Target, glucose-6-phosphate isomerase from a Chloroflexota bacterium: MTEFEPELIHNNERYKVEDTNFKFFTMSRTLLHPNQSTRGHSHPWPEIYVCTDGEGILILENPDEILDIKKGDLHKISSNRFHKVETIDGIEFHCFFQGVREH

Starting binder, a nanobody (VHH): QVQLQESGGGLVQAGGSLRLSCAASGSEKVVYGAGWYRQAPGKQREFVAISFLLSTEYAGSVKGRFTISRDNAKNTVYLQMNSLEPEDTAVYYCNVIDRRYGYWGQGTQVTVSA

A model of the two together, with the target as the first chain:
């Protein structure tokens, strides 16, 4: 029986972020509080976002690339694409990526 | 279908101010993004400012001088342009993103004289 304990990464006014490391990939659970956004960034690995509760928008590189993100939605974020999530009423989503979180 | 009506352009002396307005109609949903681009003669259209749900972004050349704001009740976006310089002379275009579609205004001329 293998148990993977979540590690608390952030817990503040903006969001709660927990990582669960599964040897070859990570599931990062993010609860973004009402009227909050993630910090925009990009990185060399791709990610998959799955929304499990709430709704918001996913802002990608080019300002014209704004996507809905709501419960049941799945979005693939390609390598090196800027991405940022904004929500009015709060959103919970899971990020899946290969390996572990880097600095 | 979203329809855009721009106003507020004109001629102003360097150091002056103008306020551009862009009223959007024909949509019942909250506008996901609204902003401004500009195009000077012989140049490519360039980003000026955009307002998302919670955040705003500005081109480096206008940061601190221009302010974007929205009135969601009126479905209108504004660009307050202060400390105008001759290099700000351009046609300014409103851009509104309603879910998956982007809409452009016809443009309004801003001319800043030395």
């Amino acid at each position: 029986m293998t148990e993977f304990e979540p590690e608390l990464i952030h817990n503040n006014e903006r969001y709660k972020v927990e990582d669960t490391n599964f040897k070859f990939f990570t599931m990062s659970r993010t609860l973004l509080h009402p009227n909050q956004s993630t910090r925009g960034h990009s990185h060399p690995w791709p990610e998959i976002y799955v929304c499990t509760d709430g709704e918001g928008i996913l802002i990608l590189e080019n300002p014209d690339e704004i996507l809905d993100i709501k419960k049941g939605d799945l979005h693939k974020i390609s390598s090196n694409r800027f991405h940022k999530v904004e929500t009015i009423d709060g959103i919970e989503f899971h990020c899946f990526f290969q390996g572990v979180r880097e600095h | 279908q979203v329809q855009l009506q721009e106003s507020g352009g004109g001629l102003v002396q360097a150091g002056g101010s103008l306020r551009l307005s862009c009223a959007a109609s024909g949509s019942e949903k909250v506008v996901y993004g609204a902003g401004w681009y500009r195009q000077a003669p012989g140049k490519q259209r360039e980003f000026v400012a955009i307002s998302f749900l919670l955040s705003t972004e500005y081109a480096g050349s206008v940061k601190g001088r221009f302010t974007i704001s929205r009135d969601n009740a009126k479905n209108t976006v504004y660009l307050q342009m202060n400390s105008l310089e001759p290099e700000d002379t351009a046609v300014y275009y409103c851009n509104v993103i309603d879910r998956r579609y982007g809409y452009w205004g016809q443009g309004t001329q801003v001319t800043v004289s030395a």

The site on the target comprises strand residues N35, Q36, S37, I57, I59, I66, D68, K84, E86 and T87, and loop residues P63, D64 and I88. Numbering runs sequentially along each chain and follows no antibody scheme. All structures and outcomes here are computed predictions, not assay results. Each step makes a change to the template, the best design so far, which at first is the starting nanobody.

Problem: The starting nanobody has no reliable placement on the target, so its CDR2 residue S55 has no known partners. What does the bulky aromatic of S55->Y do?

Solution: Predicted binding is weaker, and serine stays. The variant has no reliable placement either, so contacts cannot explain the loss.

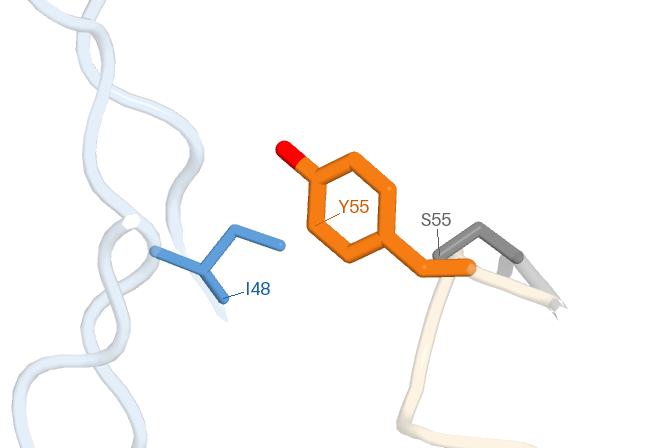
S55->Y near target I48, with the old binder laid onto the new pose; close-ups show the old side chain gray, the new one orange and target residues blue. Each close-up shows one of several predicted models, with close polar atoms joined by dashes; only those that persist from model to model count as bonds in the text.

Problem: Binder L54, also in CDR2, likewise has no assignable contacts. How does L54->Y fare?

Solution: It underperforms in silico and is dropped. With the larger ring the binding mode remains uncertain, leaving no structural explanation.

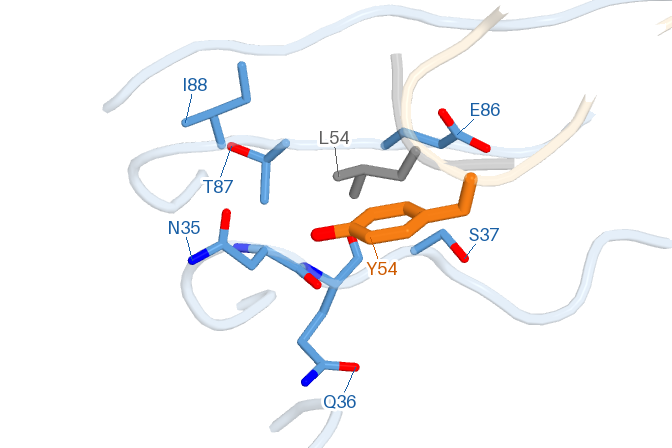
L54->Y with target N35, Q36, S37, E86, T87 and I88.

Problem: L53->A trims another CDR2 leucine of unknown contacts to a methyl group. What follows?

Solution: A predicted loss follows, so L53 remains. The nanobody still finds no definite position, and blaming the removed hydrophobic surface would be a guess.

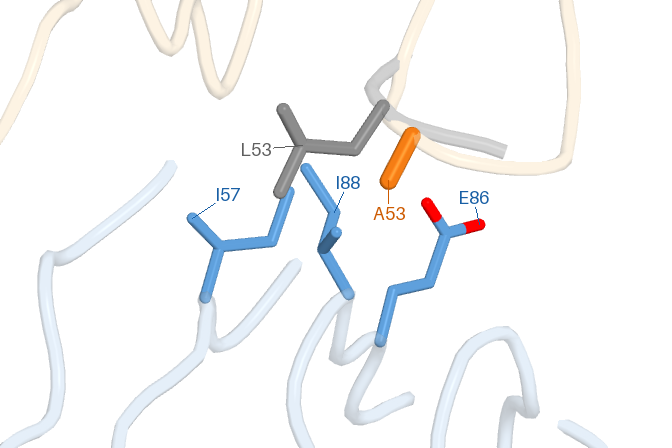
L53->A with target I57, E86 and I88.

Problem: S55->K puts a long, positively charged side chain in place of the CDR2 serine, whose partners are still undefined. How does binding respond?

Solution: By the model, this variant is less likely to bind, and the template stands. No trustworthy complex emerges to show why.

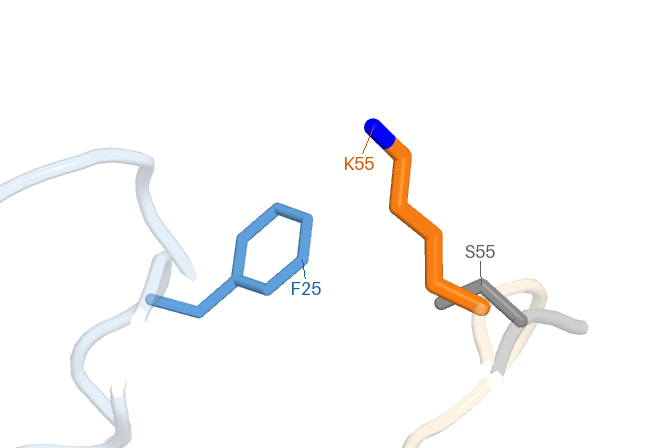
S55->K near target F25, with the old binder laid onto the new pose.

Problem: L54->V swaps a CDR2 leucine with no established contacts for a shorter residue, branched at its beta carbon. What is the effect?

Solution: Predicted binding is far stronger, and this becomes the template. The nanobody now takes a well-defined position, with V54 resting against target N35, Q36, S37 and E86 and its backbone hydrogen-bonded to E86. A compact nonpolar group probably fits where leucine and tyrosine are too big, letting the backbone approach the target strand.

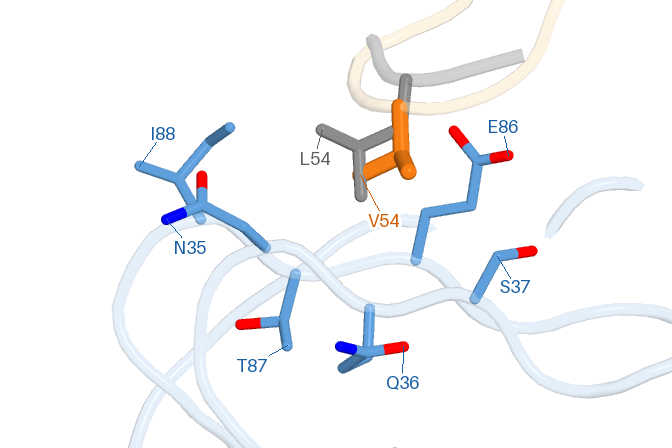
L54->V with target N35, Q36, S37, E86, T87 and I88.

Problem: In CDR1, binder Y32 lies across target I57, I66 and D68. What comes of Y32->I?

Solution: The variant underperforms in silico, so tyrosine is kept. I32 reaches only target I66, which suggests that isoleucine is too short to span the patch.

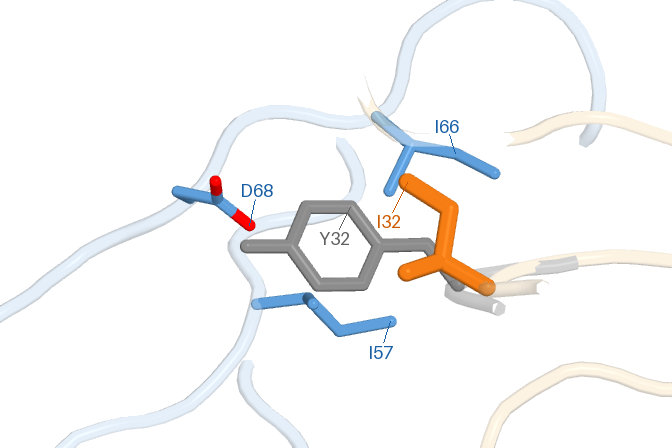
Y32->I with target I57, I66 and D68.

Problem: Binder V54 nestles against target N35, Q36, S37 and E86, with a backbone hydrogen bond to E86. What happens with the small, polar side chain of V54->S?

Solution: The predicted loss is large, and valine stays. The nanobody no longer settles in a definite place. Although the neighbours are polar, they seem to need valine's methyl groups to fill the space between them.

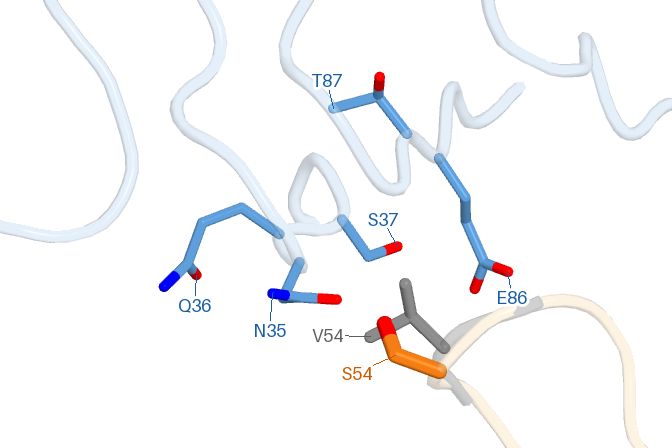
V54->S laid onto the earlier design's pose, with target N35, Q36, S37, E86 and T87.

Problem: Binder L53 leans on target I57, and its backbone hydrogen-bonds to E86. How does L53->N, similar in size but polar, compare?

Solution: The model finds it far less likely to bind, and the change is discarded. The placement becomes uncertain. An amide is probably a poor partner for target I57, since it must shed water with no hydrogen bond in return.

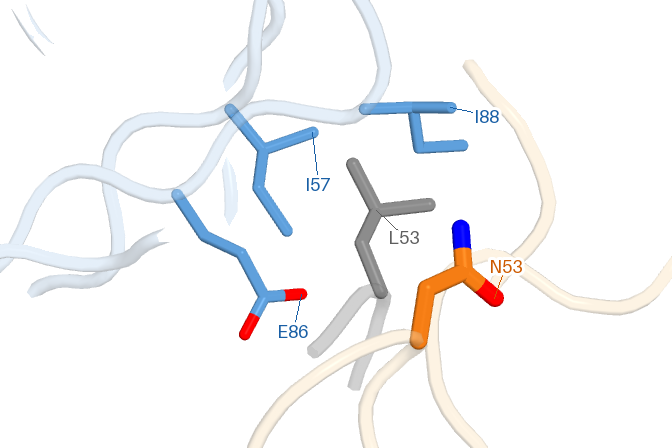
L53->N with target I57, E86 and I88.

Problem: Binder F52 in CDR2 covers target I59 and I66. What does F52->L do?

Solution: Predicted binding is about the same, and the template keeps F52. Leucine meets the same isoleucines, so this hydrophobic contact apparently does not require a ring.

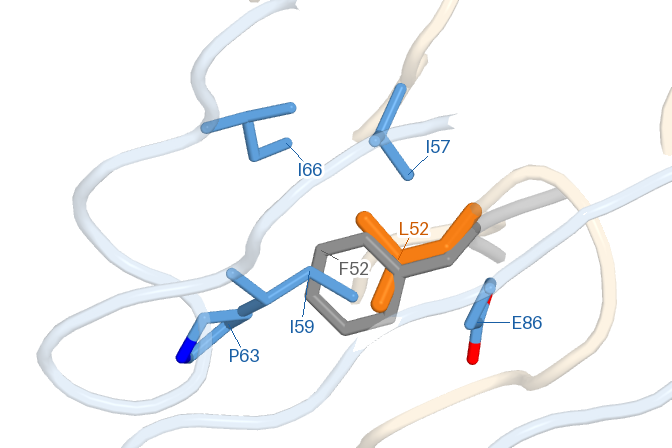
F52->L with target I57, I59, P63, I66 and E86.

Problem: V54->P puts proline where the binder's valine touches target N35, Q36, S37 and E86 and bonds to E86 through its backbone. What is the result?

Solution: Predicted binding is far weaker, so V54 is retained. No dependable complex remains. Proline is compact and nonpolar too, but it lacks a backbone NH and restricts the loop's shape, and either feature could disrupt the bond to target E86.

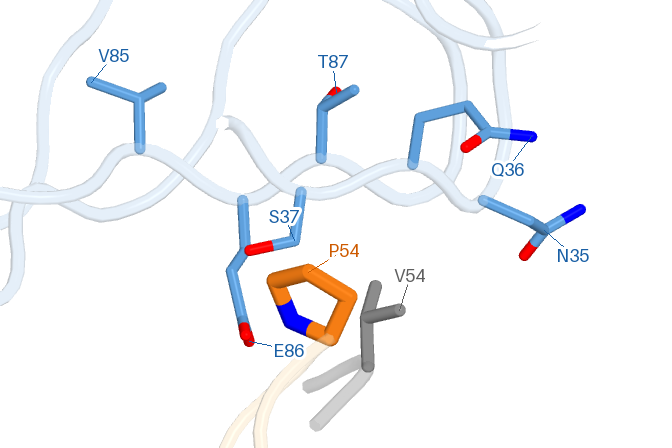
V54->P laid onto the earlier design's pose, with target N35, Q36, S37, V85, E86 and T87.

Problem: F52->Y adds a hydroxyl to the binder ring that sits on target I59 and I66. How does it fare?

Solution: It outperforms the template in silico and replaces it. Y52 keeps its hold on the isoleucines and hydrogen-bonds to target N62. Since leucine merely matches phenylalanine, the added polar contact is the likely source of the gain.

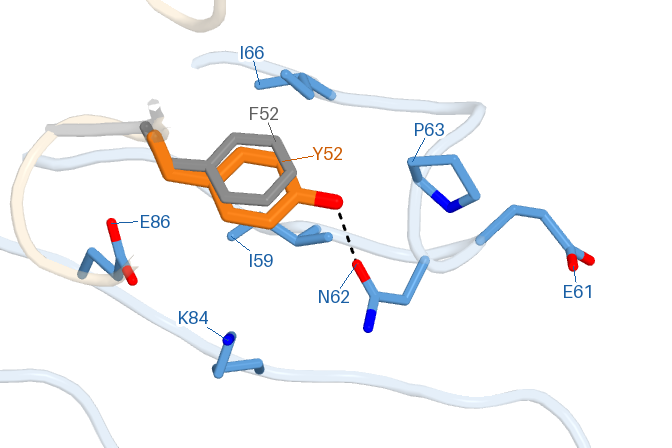
F52->Y with target I59, E61, N62, P63, I66, K84 and E86.

Problem: Binder I50 in CDR2 presses against target loop residue P63. What follows from I50->T, which is smaller and more polar?

Solution: This is a large predicted loss, and I50 stays. T50 makes no lasting contact, while binder F47 loses target P63 and binder L53 loses target I88. Binder R100 gains a salt bridge to target E65 and contact with L67, but these do not compensate. Weakening the hydrophobic support for P63 may shift the whole interface.

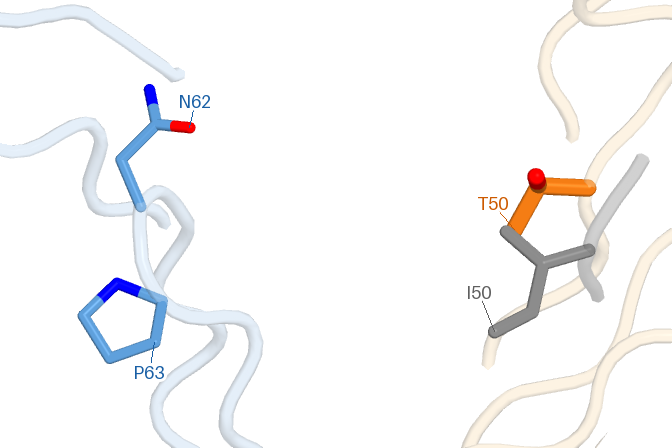
I50->T with target N62 and P63.

Problem: Binder G33 in CDR1 only grazes target I66. What does a large side chain do here, in G33->Y?

Solution: The design is much less likely to bind, by the model, so glycine is kept. Y33 does contact target I66, but binder I97 loses that residue, and binder F47 and I50 both leave target P63. The ring probably acts as a wedge, displacing established contacts.

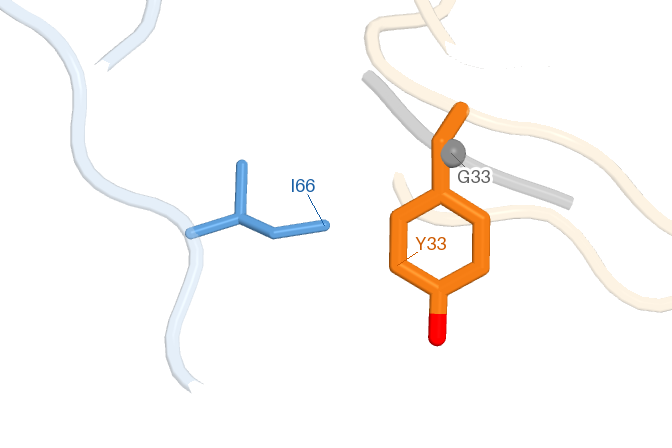
G33->Y with target I66.

Problem: In CDR3, binder I97 touches target I66. I97->V shortens it by one carbon. What is the outcome?

Solution: A predicted gain makes this the new template. V97 contacts target D64 as well as I66, and binder Y52 now also rests on target P63. The smaller side chain may let this target loop sit closer.

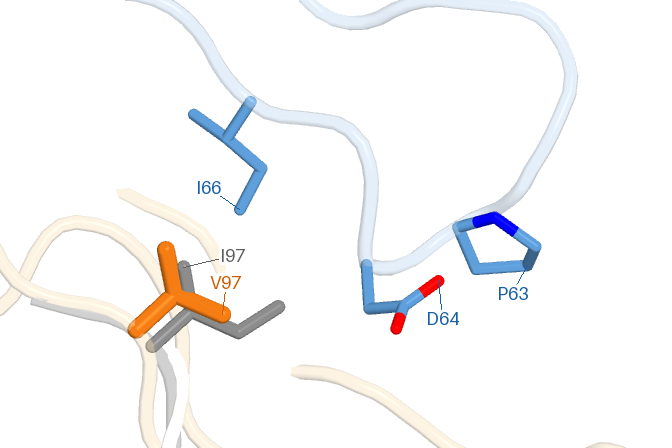
I97->V with target P63, D64 and I66.

Problem: Y32->M replaces the binder ring spanning target I57, I66 and D68 with a flexible chain. How do they compare?

Solution: They are roughly level in silico, and Y32 remains in the template. M32 covers the same residues and adds target L67. Set beside the loss with isoleucine, this suggests that reach matters more than aromatic character.

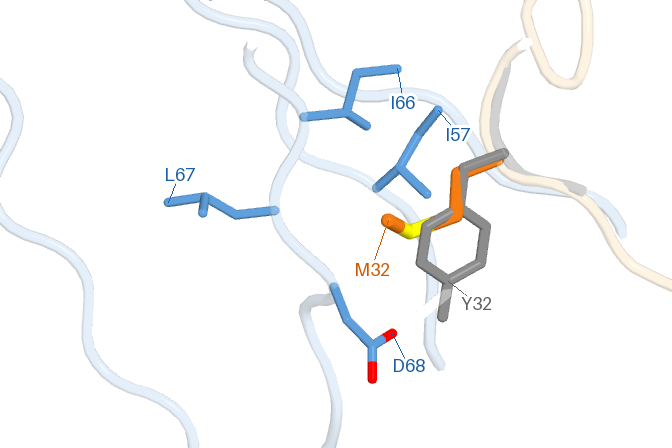
Y32->M with target I57, I66, L67 and D68.

Problem: Binder S55 now hydrogen-bonds to target K84 and E86, and its backbone also bonds to E86. What does the negative charge of S55->E bring?

Solution: Predicted binding is much weaker, and serine stays. E55 forms a salt bridge with target K84, touches S37 and keeps the backbone bond, but it lies close to the negative E86. Binder Y52 gains contact with target E86 while losing a hydrogen bond to the P63 backbone, and binder I50 and V97 lose target P63 and D64, respectively. Charge repulsion and extra bulk probably outweigh the salt bridge.

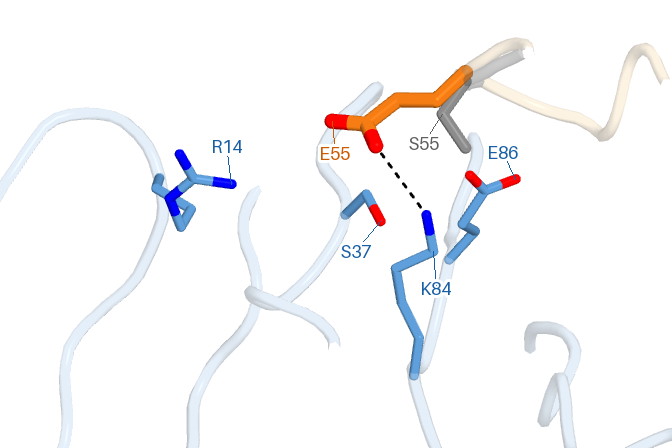
S55->E with target R14, S37, K84 and E86.

Problem: Binder E57 in CDR2 forms a salt bridge with target K84. How does the nonpolar E57->V perform?

Solution: It underperforms in silico and is not carried forward. V57 just brushes target N62; binder Y52 picks up a hydrogen bond to N62, and binder V97 loses target D64. The missing charge pair is the likeliest cause.

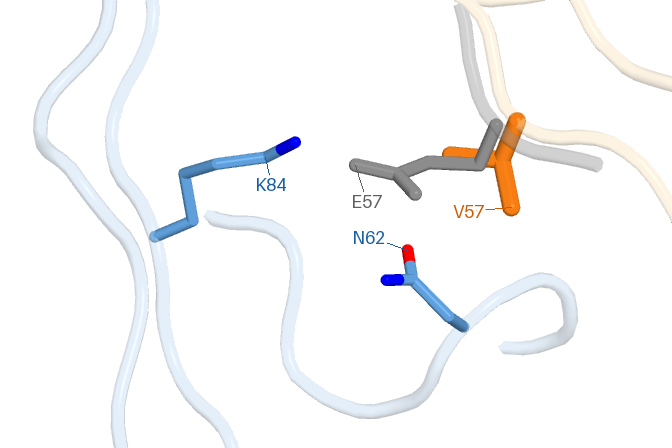
E57->V with target N62 and K84.

Problem: Binder V97 fits against target D64 and I66. V97->L lengthens it and moves the branch outward. What happens?

Solution: The predicted loss is large, so valine is kept. L97 touches only target I66, and new hydrogen bonds from binder Y32 to target D68 and binder Y52 to target N62 do not rescue it. With valine ahead of both isoleucine and leucine, the space seems to suit a short, beta-branched residue.

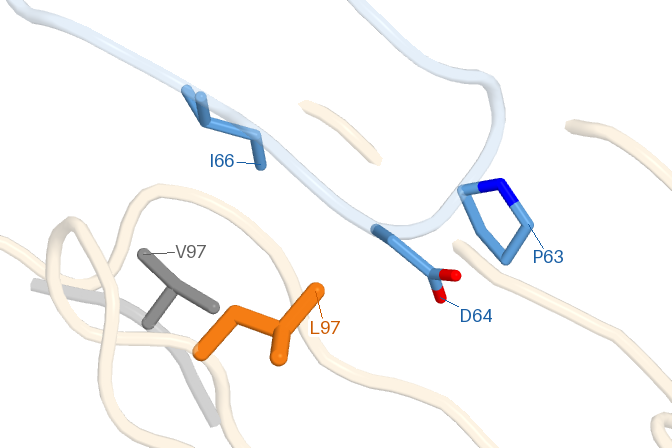
V97->L with target P63, D64 and I66.

The best design overall carries F52->Y + L54->V + I97->V. Its interface is modelled with confidence, and its predicted binding is far stronger than that of the start.

Final sequence: QVQLQESGGGLVQAGGSLRLSCAASGSEKVVYGAGWYRQAPGKQREFVAISYLVSTEYAGSVKGRFTISRDNAKNTVYLQMNSLEPEDTAVYYCNVVDRRYGYWGQGTQVTVSA

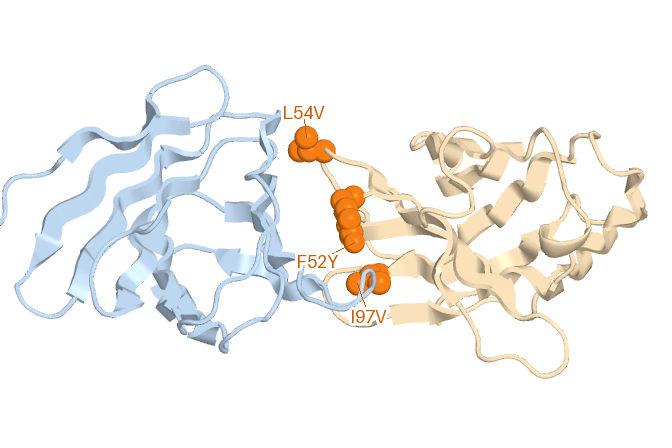
The whole final complex, with the target pale blue, the binder pale orange and the side chains of F52->Y + L54->V + I97->V as orange spheres.

The predictions favor a binder centred on CDR2, with the backbone of positions 53 to 55 hydrogen-bonded to target E86. Position 54 does best with compact, nonpolar valine. Position 53 suits a leucine against target I57 and I88, and position 55 a small serine bonding to target K84 and E86. Target K84 is better paired with a glutamate at binder position 57 than with an extra one at 55, beside target E86.

Around this core, the predictions favor closely fitted packing. Binder Y52 covers target I59, P63 and I66, and in the final design hydrogen-bonds to the P63 backbone. Binder I50 and framework F47 support target P63, while framework Y37 hydrogen-bonds to target D64. Valine suits binder position 97, against target D64 and I66, and position 32 needs the reach of tyrosine or methionine to span target I57, I66 and D68.

By the model, the binder should avoid bulk at 33, 54 and 55, leucine at 97, isoleucine at 32, proline at 54, polar replacements at 50, 53 and 54, and loss of the charge at 57. A new salt bridge or hydrogen bond is not expected to pay for loosening the grip on the target's P63 and D64 loop.